An arginine projects from a helix of the target, a HicA family toxin of a type II toxin-antitoxin system, beside strands that display a mix of aliphatic and glutamine side chains. A helical minibinder of 92 residues was modelled against this surface. All structures and binding effects described here were computed, and none was measured.

Target sequence: MSRLANISGKKAAKAFRRAGWQIVGQVGSHLVLTKPKIRVNLSIPMHKELSIGTLRALIKAAGMTVDKFLSLLK

Starting binder sequence: SKEEELVEETARELRRASKKSETAIRRVALRYINVALREFGLSEEEAARELVAVLRQALGEKYAKKAKKLLEFLEDAGFDVDEVLAELEANQ

Predicted structure:
């Protein structure tokens, strides 16, 4: 089972906030996150379980490793 | 103080946002929370409690429904606001 399975949008948002991202708004069912001096925004679907592909794309867009992301879930 | 200035600006913005949409309210509230947590060291509960007070100031007696929707959104987004939700319900 992938280490990224069974991760909700809520949990992912918490992990990205711990990495310094801020929730600044909402578009549809997605939270919009920004980080100071980073041009890319994150768009997190507020699903009870994120697809693994979506989560991988978010982690990559945030500029972190999967190991770093997983450390922020705790 | 800078905290009082932020609160007053937030109240003006919330009055404006309340005439537009729930999304507009959420944007203003999130801007406040981000500053309150980062700049003024408030807890998530303290910031949320202040937001409810500011909503009441901005909207008067009709604030509670908007406040409940905002707190539910914040909870879904992962903010620790359960106690503030309980306080709001107790005051109805």
């Amino acid at each position: 089972m992938s280490r990224l399975a069974n991760i909700s949008g809520k949990k992912a948002a918490k992990a990205f906030r711990r990495a310094g991202w801020q929730i600044v708004g909402q578009v549809g069912s997605h939270l919009v996150l920004t980080k100071p001096k980073i041009r890319v925004n994150l768009s997190i679907p507020m699903h009870k379980e994120l697809s693994i592909g979506t989560l991988r794309a978010l982690i990559k867009a945030a500029g972190m490793t999967v190991d770093k992301f997983l450390s922020l879930l705790k | 103080s800078k905290e009082e200035e932020l609160v007053e600006e937030t109240a003006r913005e919330l009055r404006r946002a309340s005439k537009k949409s729930e999304t507009a309210i959420r944007r203003v509230a999130l801007r406040y929370i981000n500053v309150a947590l980062r700049e003024f060291g408030l807890s998530e509960e303290e910031a949320a409690r202040e937001l409810v007070a500011v909503l009441r100031q901005a909207l008067g007696e009709k604030y509670a429904k908007k406040a409940k929707k905002l707190l539910e959104f914040l909870e879904d987004a992962g903010f620790d606001v359960d106690e503030v939700l309980a306080e709001l319900e107790a005051n109805q």

In the starting model, the binder's second helix lay along target residues Gln22 to Gln26, and its fourth helix covered target Leu31. Binder Glu44, on the third helix, and Phe79, in the loop after the fourth, met the arginine, target Arg17. Each mutant was built from and compared with the reference, the best design up to that point, initially the starting binder. Substitutions always refer to the binder.

Leucine in place of Phe79 was predicted to diminish binding. The phenylalanine had rested against both Arg17 and Ile23 of the target, whereas leucine reached only Arg17. The smaller side chain probably left part of this nonpolar patch uncovered.

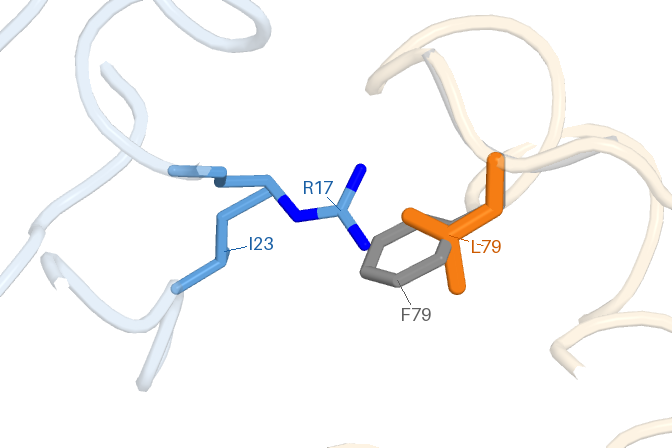
Leucine in place of Phe79 near target Arg17 and Ile23, with the old side chain gray, the new one orange and target residues blue. These views use one predicted model apiece and draw its polar contacts as dashes; the text counts only contacts that most of the models share.

A mutant with isoleucine in place of Phe73, asparagine in place of Glu75 and arginine in place of Phe79 was strongly disfavored by the calculation. No reliable binding pose emerged. On the fourth helix, Phe73 had covered target Gln26 and Leu31, while Glu75 had grazed target Lys10. Losing both aromatic rings and bringing a positive charge toward target Arg17 could each have been costly.

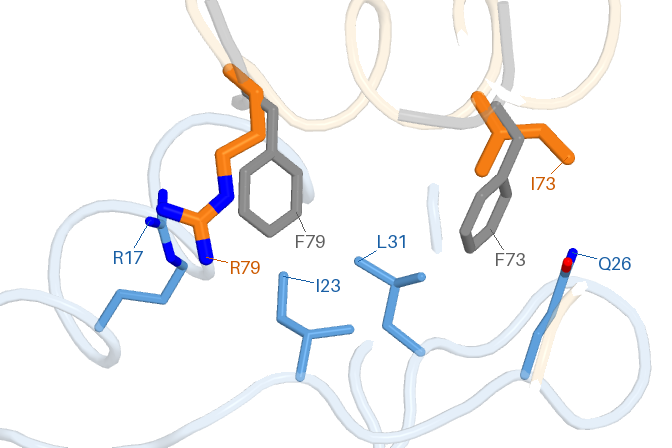
Arginine at 79 and isoleucine at 73, superposed on the reference, with target Arg17, Ile23, Gln26 and Leu31.

Arginine in place of Glu44, together with leucine in place of Ala77, was predicted to weaken binding greatly, and the complex could not be modelled with confidence. Glu44 had formed a salt bridge with target Arg17, which another arginine would tend to repel. Ala77, on the fourth helix, had sat against target Leu31, where leucine may have been too bulky.

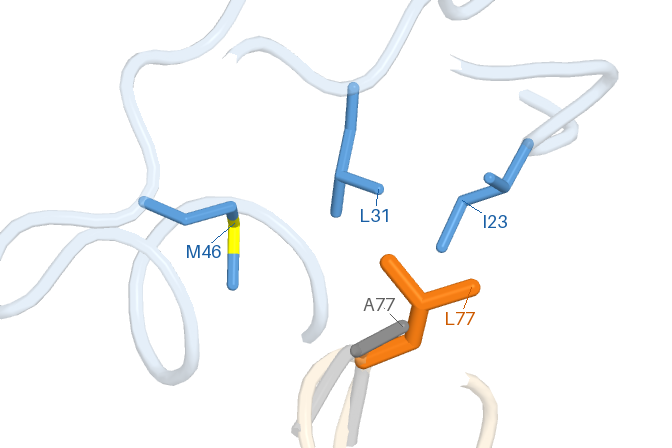
Leucine in place of Ala77, superposed on the reference, with target Ile23, Leu31 and Met46.

Asparagine in place of Ala77, on its own, was also predicted to diminish binding sharply. The pose became uncertain. Alanine's methyl group had fitted against target Leu31, and the result suggested that this spot had little tolerance for a larger, polar side chain.

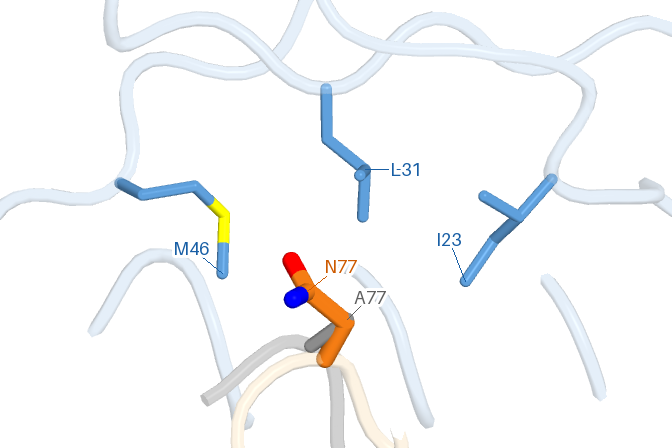
Asparagine in place of Ala77, with target Ile23, Leu31 and Met46.

The combination of arginine in place of Leu30, tyrosine in place of Phe73 and arginine in place of Glu75 was heavily disfavored by the calculation, which found no dependable pose. Leu30, on the second helix, had lain across target Ile23, Val24 and Gly25, a poor environment for a charge. The other substitutions added a hydroxyl to the ring by target Leu31 and a positive charge near target Lys10, so no single cause could be assigned.

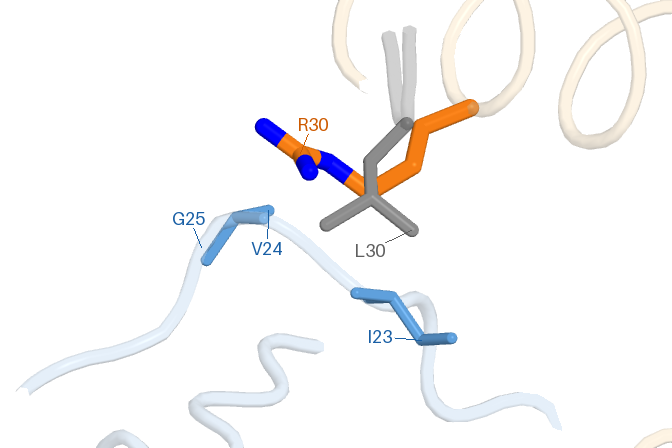
Arginine in place of Leu30, with target Ile23, Val24 and Gly25.

With isoleucine in place of Asn34 and serine in place of Gly78, binding was predicted to weaken markedly. The binder could not be placed reliably. Asn34, on the second helix, had touched target Gln22 and hydrogen-bonded to the backbone of target Ile23, a bond that isoleucine's side chain cannot make. Loop residue Gly78 had skimmed target Lys10, Lys14 and Arg17, and serine may have crowded that approach.

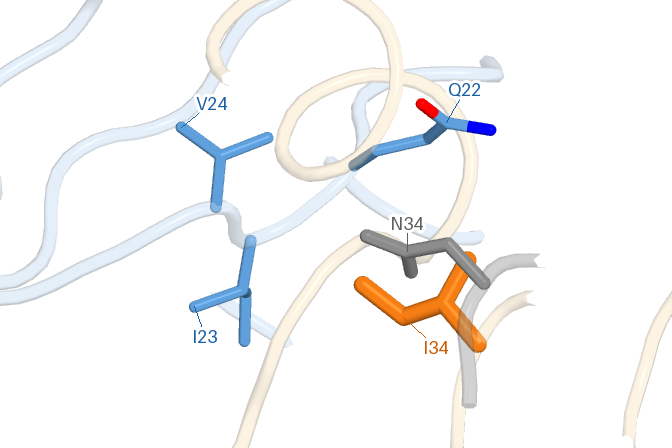
Isoleucine in place of Asn34, superposed on the reference, with target Gln22, Ile23 and Val24.

Glutamate in place of Phe79 was strongly disfavored by the calculation and left the pose unresolved. An acid might seem a natural partner for target Arg17, but the ring had provided nonpolar packing against that residue and target Ile23. The position apparently needed such packing more than an opposite charge.

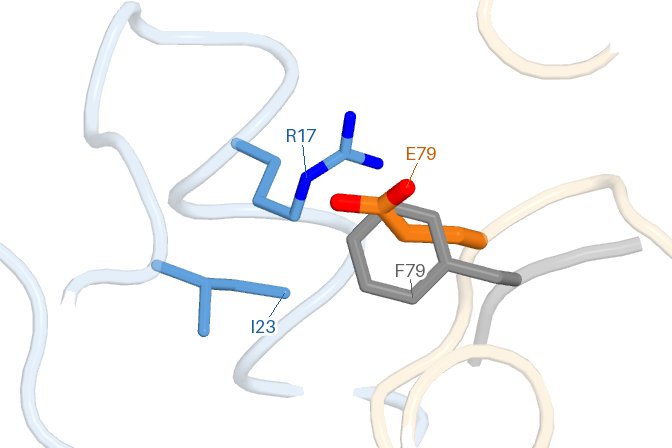
Glutamate in place of Phe79, with target Arg17 and Ile23.

Alanine in place of Glu8, arginine in place of Glu13 and tyrosine in place of Asp76 were together predicted to boost binding. On the fourth helix, Asp76 had only brushed target Lys10 and Met46, whereas tyrosine packed against Met46, a good partner for an aromatic ring. Binder Leu30 lost its contact with target Gly25. Positions 8 and 13, on the first helix, had no lasting target contact before or after, making tyrosine the likeliest contributor, though it was not tested alone. This mutant became the reference.

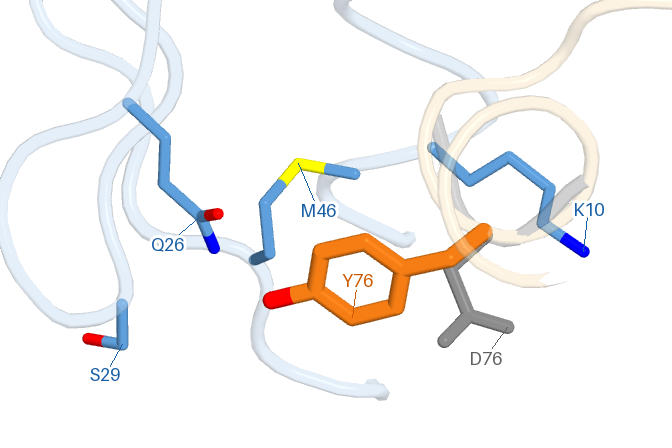
Tyrosine in place of Asp76, with target Lys10, Gln26, Ser29 and Met46.

A mutant carrying alanine in place of Arg27, asparagine in place of Glu44 and asparagine in place of Tyr76 was predicted to diminish binding greatly. Arg27, on the second helix, gave up only a glancing contact with target Val24. Neutral Asn44, however, could not keep the salt bridge to target Arg17, and Asn76 scarcely reached target Met46. These losses probably outweighed a new backbone hydrogen bond from binder Gly78 to target Arg17.

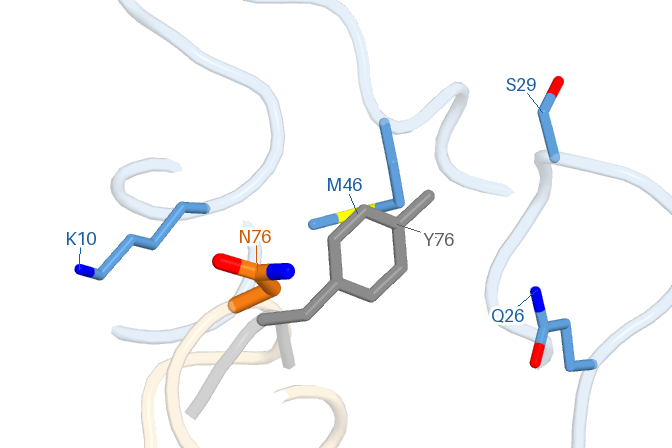
Asparagine in place of Tyr76, with target Lys10, Gln26, Ser29 and Met46.

Aspartate in place of Glu44, paired with leucine in place of Phe79, was predicted to strengthen binding. The shorter acid kept the salt bridge to target Arg17, leucine again touched Arg17 without reaching target Ile23, and binder Tyr76 gained a hydrogen bond to target Gln26. Leucine alone had been disfavored in the starting binder, so its effect may have depended on its surroundings, or aspartate may have more than offset it. Both substitutions entered the reference.

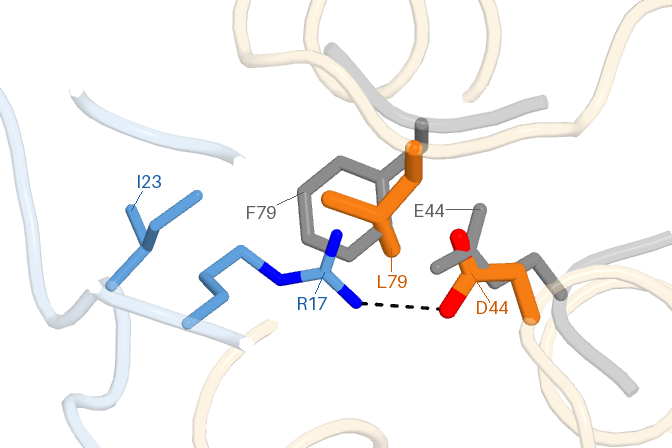
Leucine in place of Phe79 and aspartate in place of Glu44, with target Arg17 and Ile23.

The calculation strongly disfavored glutamine in place of Arg26 combined with methionine in place of Phe73. Binder Arg26, on the second helix, had hydrogen-bonded to target Gln26, which its shorter replacement hardly touched. Methionine kept the ring's contacts and added target Gly25. Binder Tyr76 found new partners but lost its bond to target Gln26, and the links from binder Asp44 to target Arg17 and binder Glu75 to target Lys10 broke. The added packing apparently did not make up for these polar contacts.

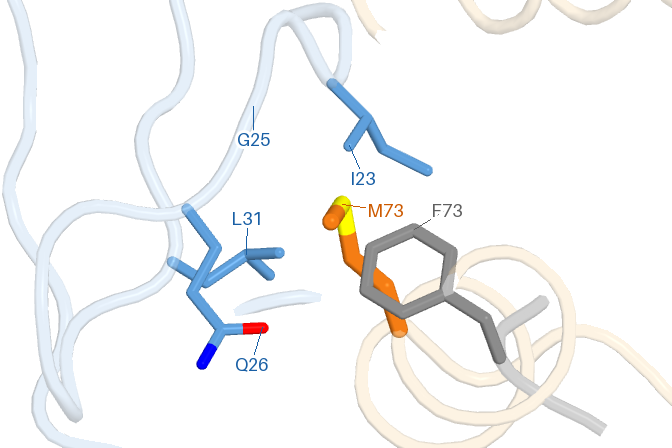
Methionine in place of Phe73, with target Ile23, Gly25, Gln26 and Leu31.

Histidine in place of Arg38 was favored by the calculation. In the reference, this arginine on the second helix made only marginal contact with target Gln22 and Pro36. Histidine settled against Gln22, perhaps because a compact ring packs more steadily than a long, flexible chain. The substitution was carried into the reference.

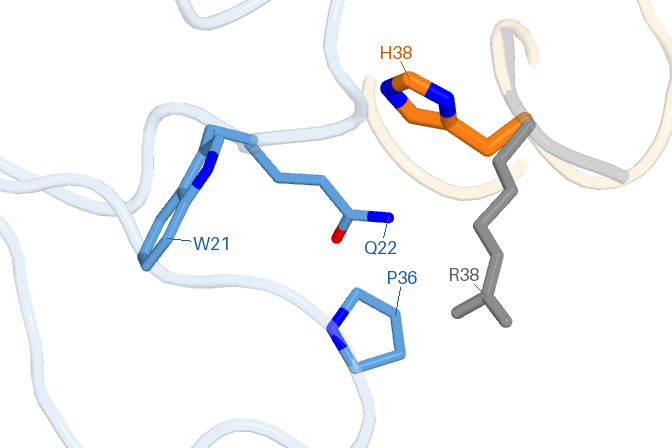
Histidine in place of Arg38, with target Trp21, Gln22 and Pro36.

Alanine in place of Leu79 was predicted to weaken binding. Leucine had leaned on target Arg17, which alanine was almost too short to touch. Binder Ala77 picked up a contact with target Ile23, but this seemingly did not replace the lost nonpolar bulk.

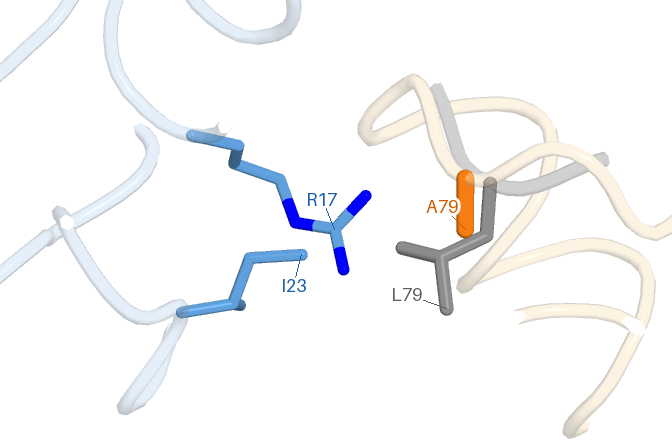
Alanine in place of Leu79, with target Arg17 and Ile23.

Methionine in place of Leu30, with alanine in place of both Asn34 and Leu79, was predicted to diminish binding severely. Position 30 traded target Val24 for Ile23, and Ala34 still touched target Gln22 but lost the hydrogen bond to the Ile23 backbone. Ala79 again fell short of target Arg17, while binder His38 shifted from target Gln22 to Arg17 and Gly20. The drop exceeded that for Ala79 alone, implicating one or both changes on the second helix.

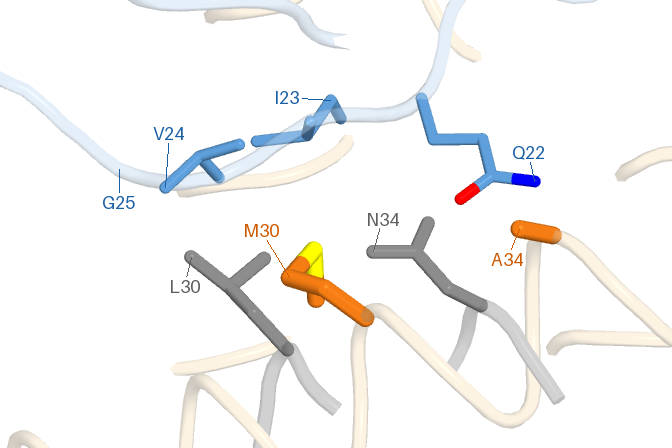
Alanine in place of Asn34 and methionine in place of Leu30, with target Gln22, Ile23, Val24 and Gly25.

Histidine in place of Ala77, alongside phenylalanine in place of Leu79, was heavily disfavored by the calculation, and no trustworthy pose was obtained. Phenylalanine had been accommodated beside target Arg17 in earlier designs. Suspicion therefore fell on histidine, which, like leucine and asparagine before it, may have overfilled the space against target Leu31.

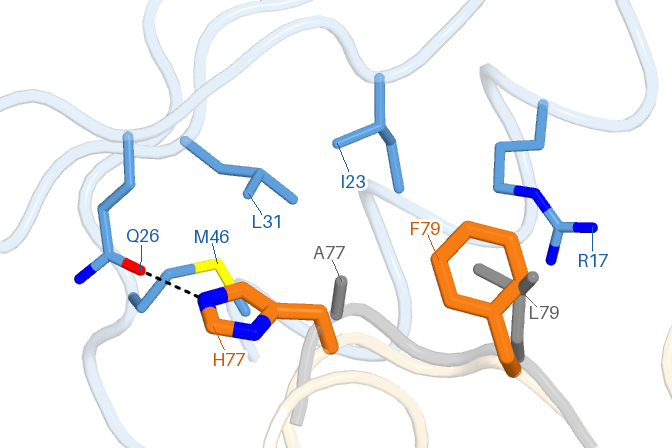
Histidine in place of Ala77 and phenylalanine in place of Leu79, with target Arg17, Ile23, Gln26, Leu31 and Met46.

Tyrosine in place of both Asn34 and Phe73, with tryptophan in place of Asp44, was predicted to weaken binding drastically. The model offered no credible arrangement of the complex. The mutant removed the amide that bonded to the target Ile23 backbone and the acid that paired with target Arg17. It also put a hydroxyl on the ring that by then lay against target Ile23, Gln26 and Leu31. Any of these could have contributed.

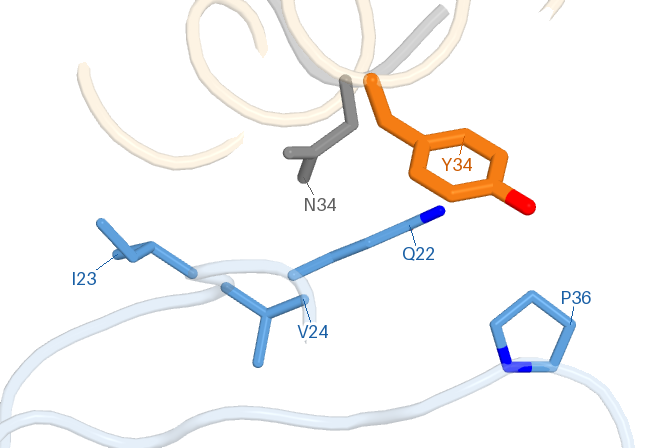
Tyrosine in place of Asn34, superposed on the reference, with target Gln22, Ile23, Val24 and Pro36.

Phenylalanine in place of Leu37 and glutamine in place of Glu75 were jointly predicted to diminish binding. Position 37, on the second helix, only grazed target Arg17 with either side chain. Gln75 kept a backbone hydrogen bond to target Lys10 but, being neutral, lost the salt bridge that glutamate made with it in the reference. That loss was a plausible cause, although binder Phe73 also slipped off target Ile23.

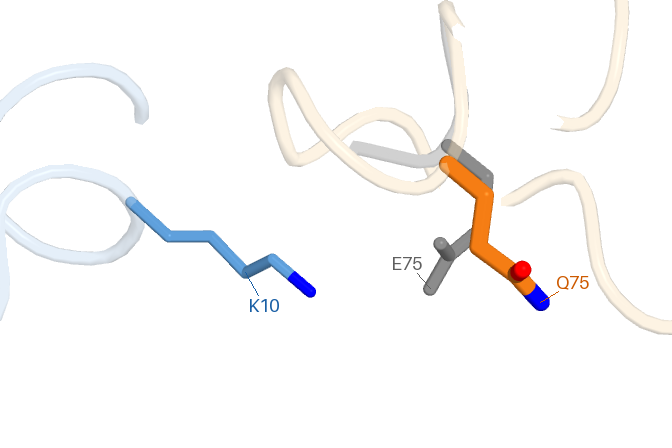
Glutamine in place of Glu75, with target Lys10.

The best design overall was the reference that gained His38, which also carried Ala8, Arg13, Asp44, Tyr76 and Leu79. It was predicted to strengthen binding greatly relative to the starting binder, and its interface was modelled with confidence.

Final binder sequence: SKEEELVAETARRLRRASKKSETAIRRVALRYINVALHEFGLSDEEAARELVAVLRQALGEKYAKKAKKLLEFLEYAGLDVDEVLAELEANQ

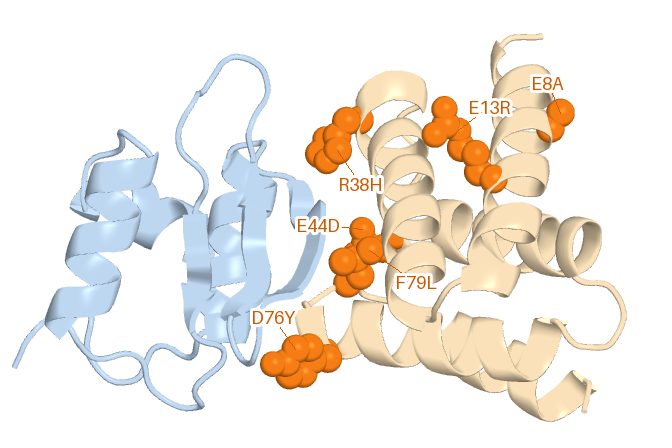
The whole final complex, with the target pale blue, the binder pale orange and side chains that differ from the start as orange spheres.

Taken together, the predictions favored acids at binder positions 44 and 75, facing target Arg17 and Lys10, and a sizeable nonpolar side chain at 79 against Arg17. Along the target's strands, the preferred design used Arg26 to hydrogen-bond to target Gln26, Leu30 to cover target Val24, Asn34 to bond to the target Ile23 backbone and His38 to rest on target Gln22. Its fourth helix supplied Phe73 over target Ile23, Gln26 and Leu31, Tyr76 between target Met46 and Gln26, and a small Ala77 against target Leu31. Several of these preferences rested only on combined substitutions. The clearest things to avoid were a larger, polar residue at 77 and an acid or a very short side chain at 79, and every mutant that removed the acid at 44 or the amide at 34 was also disfavored.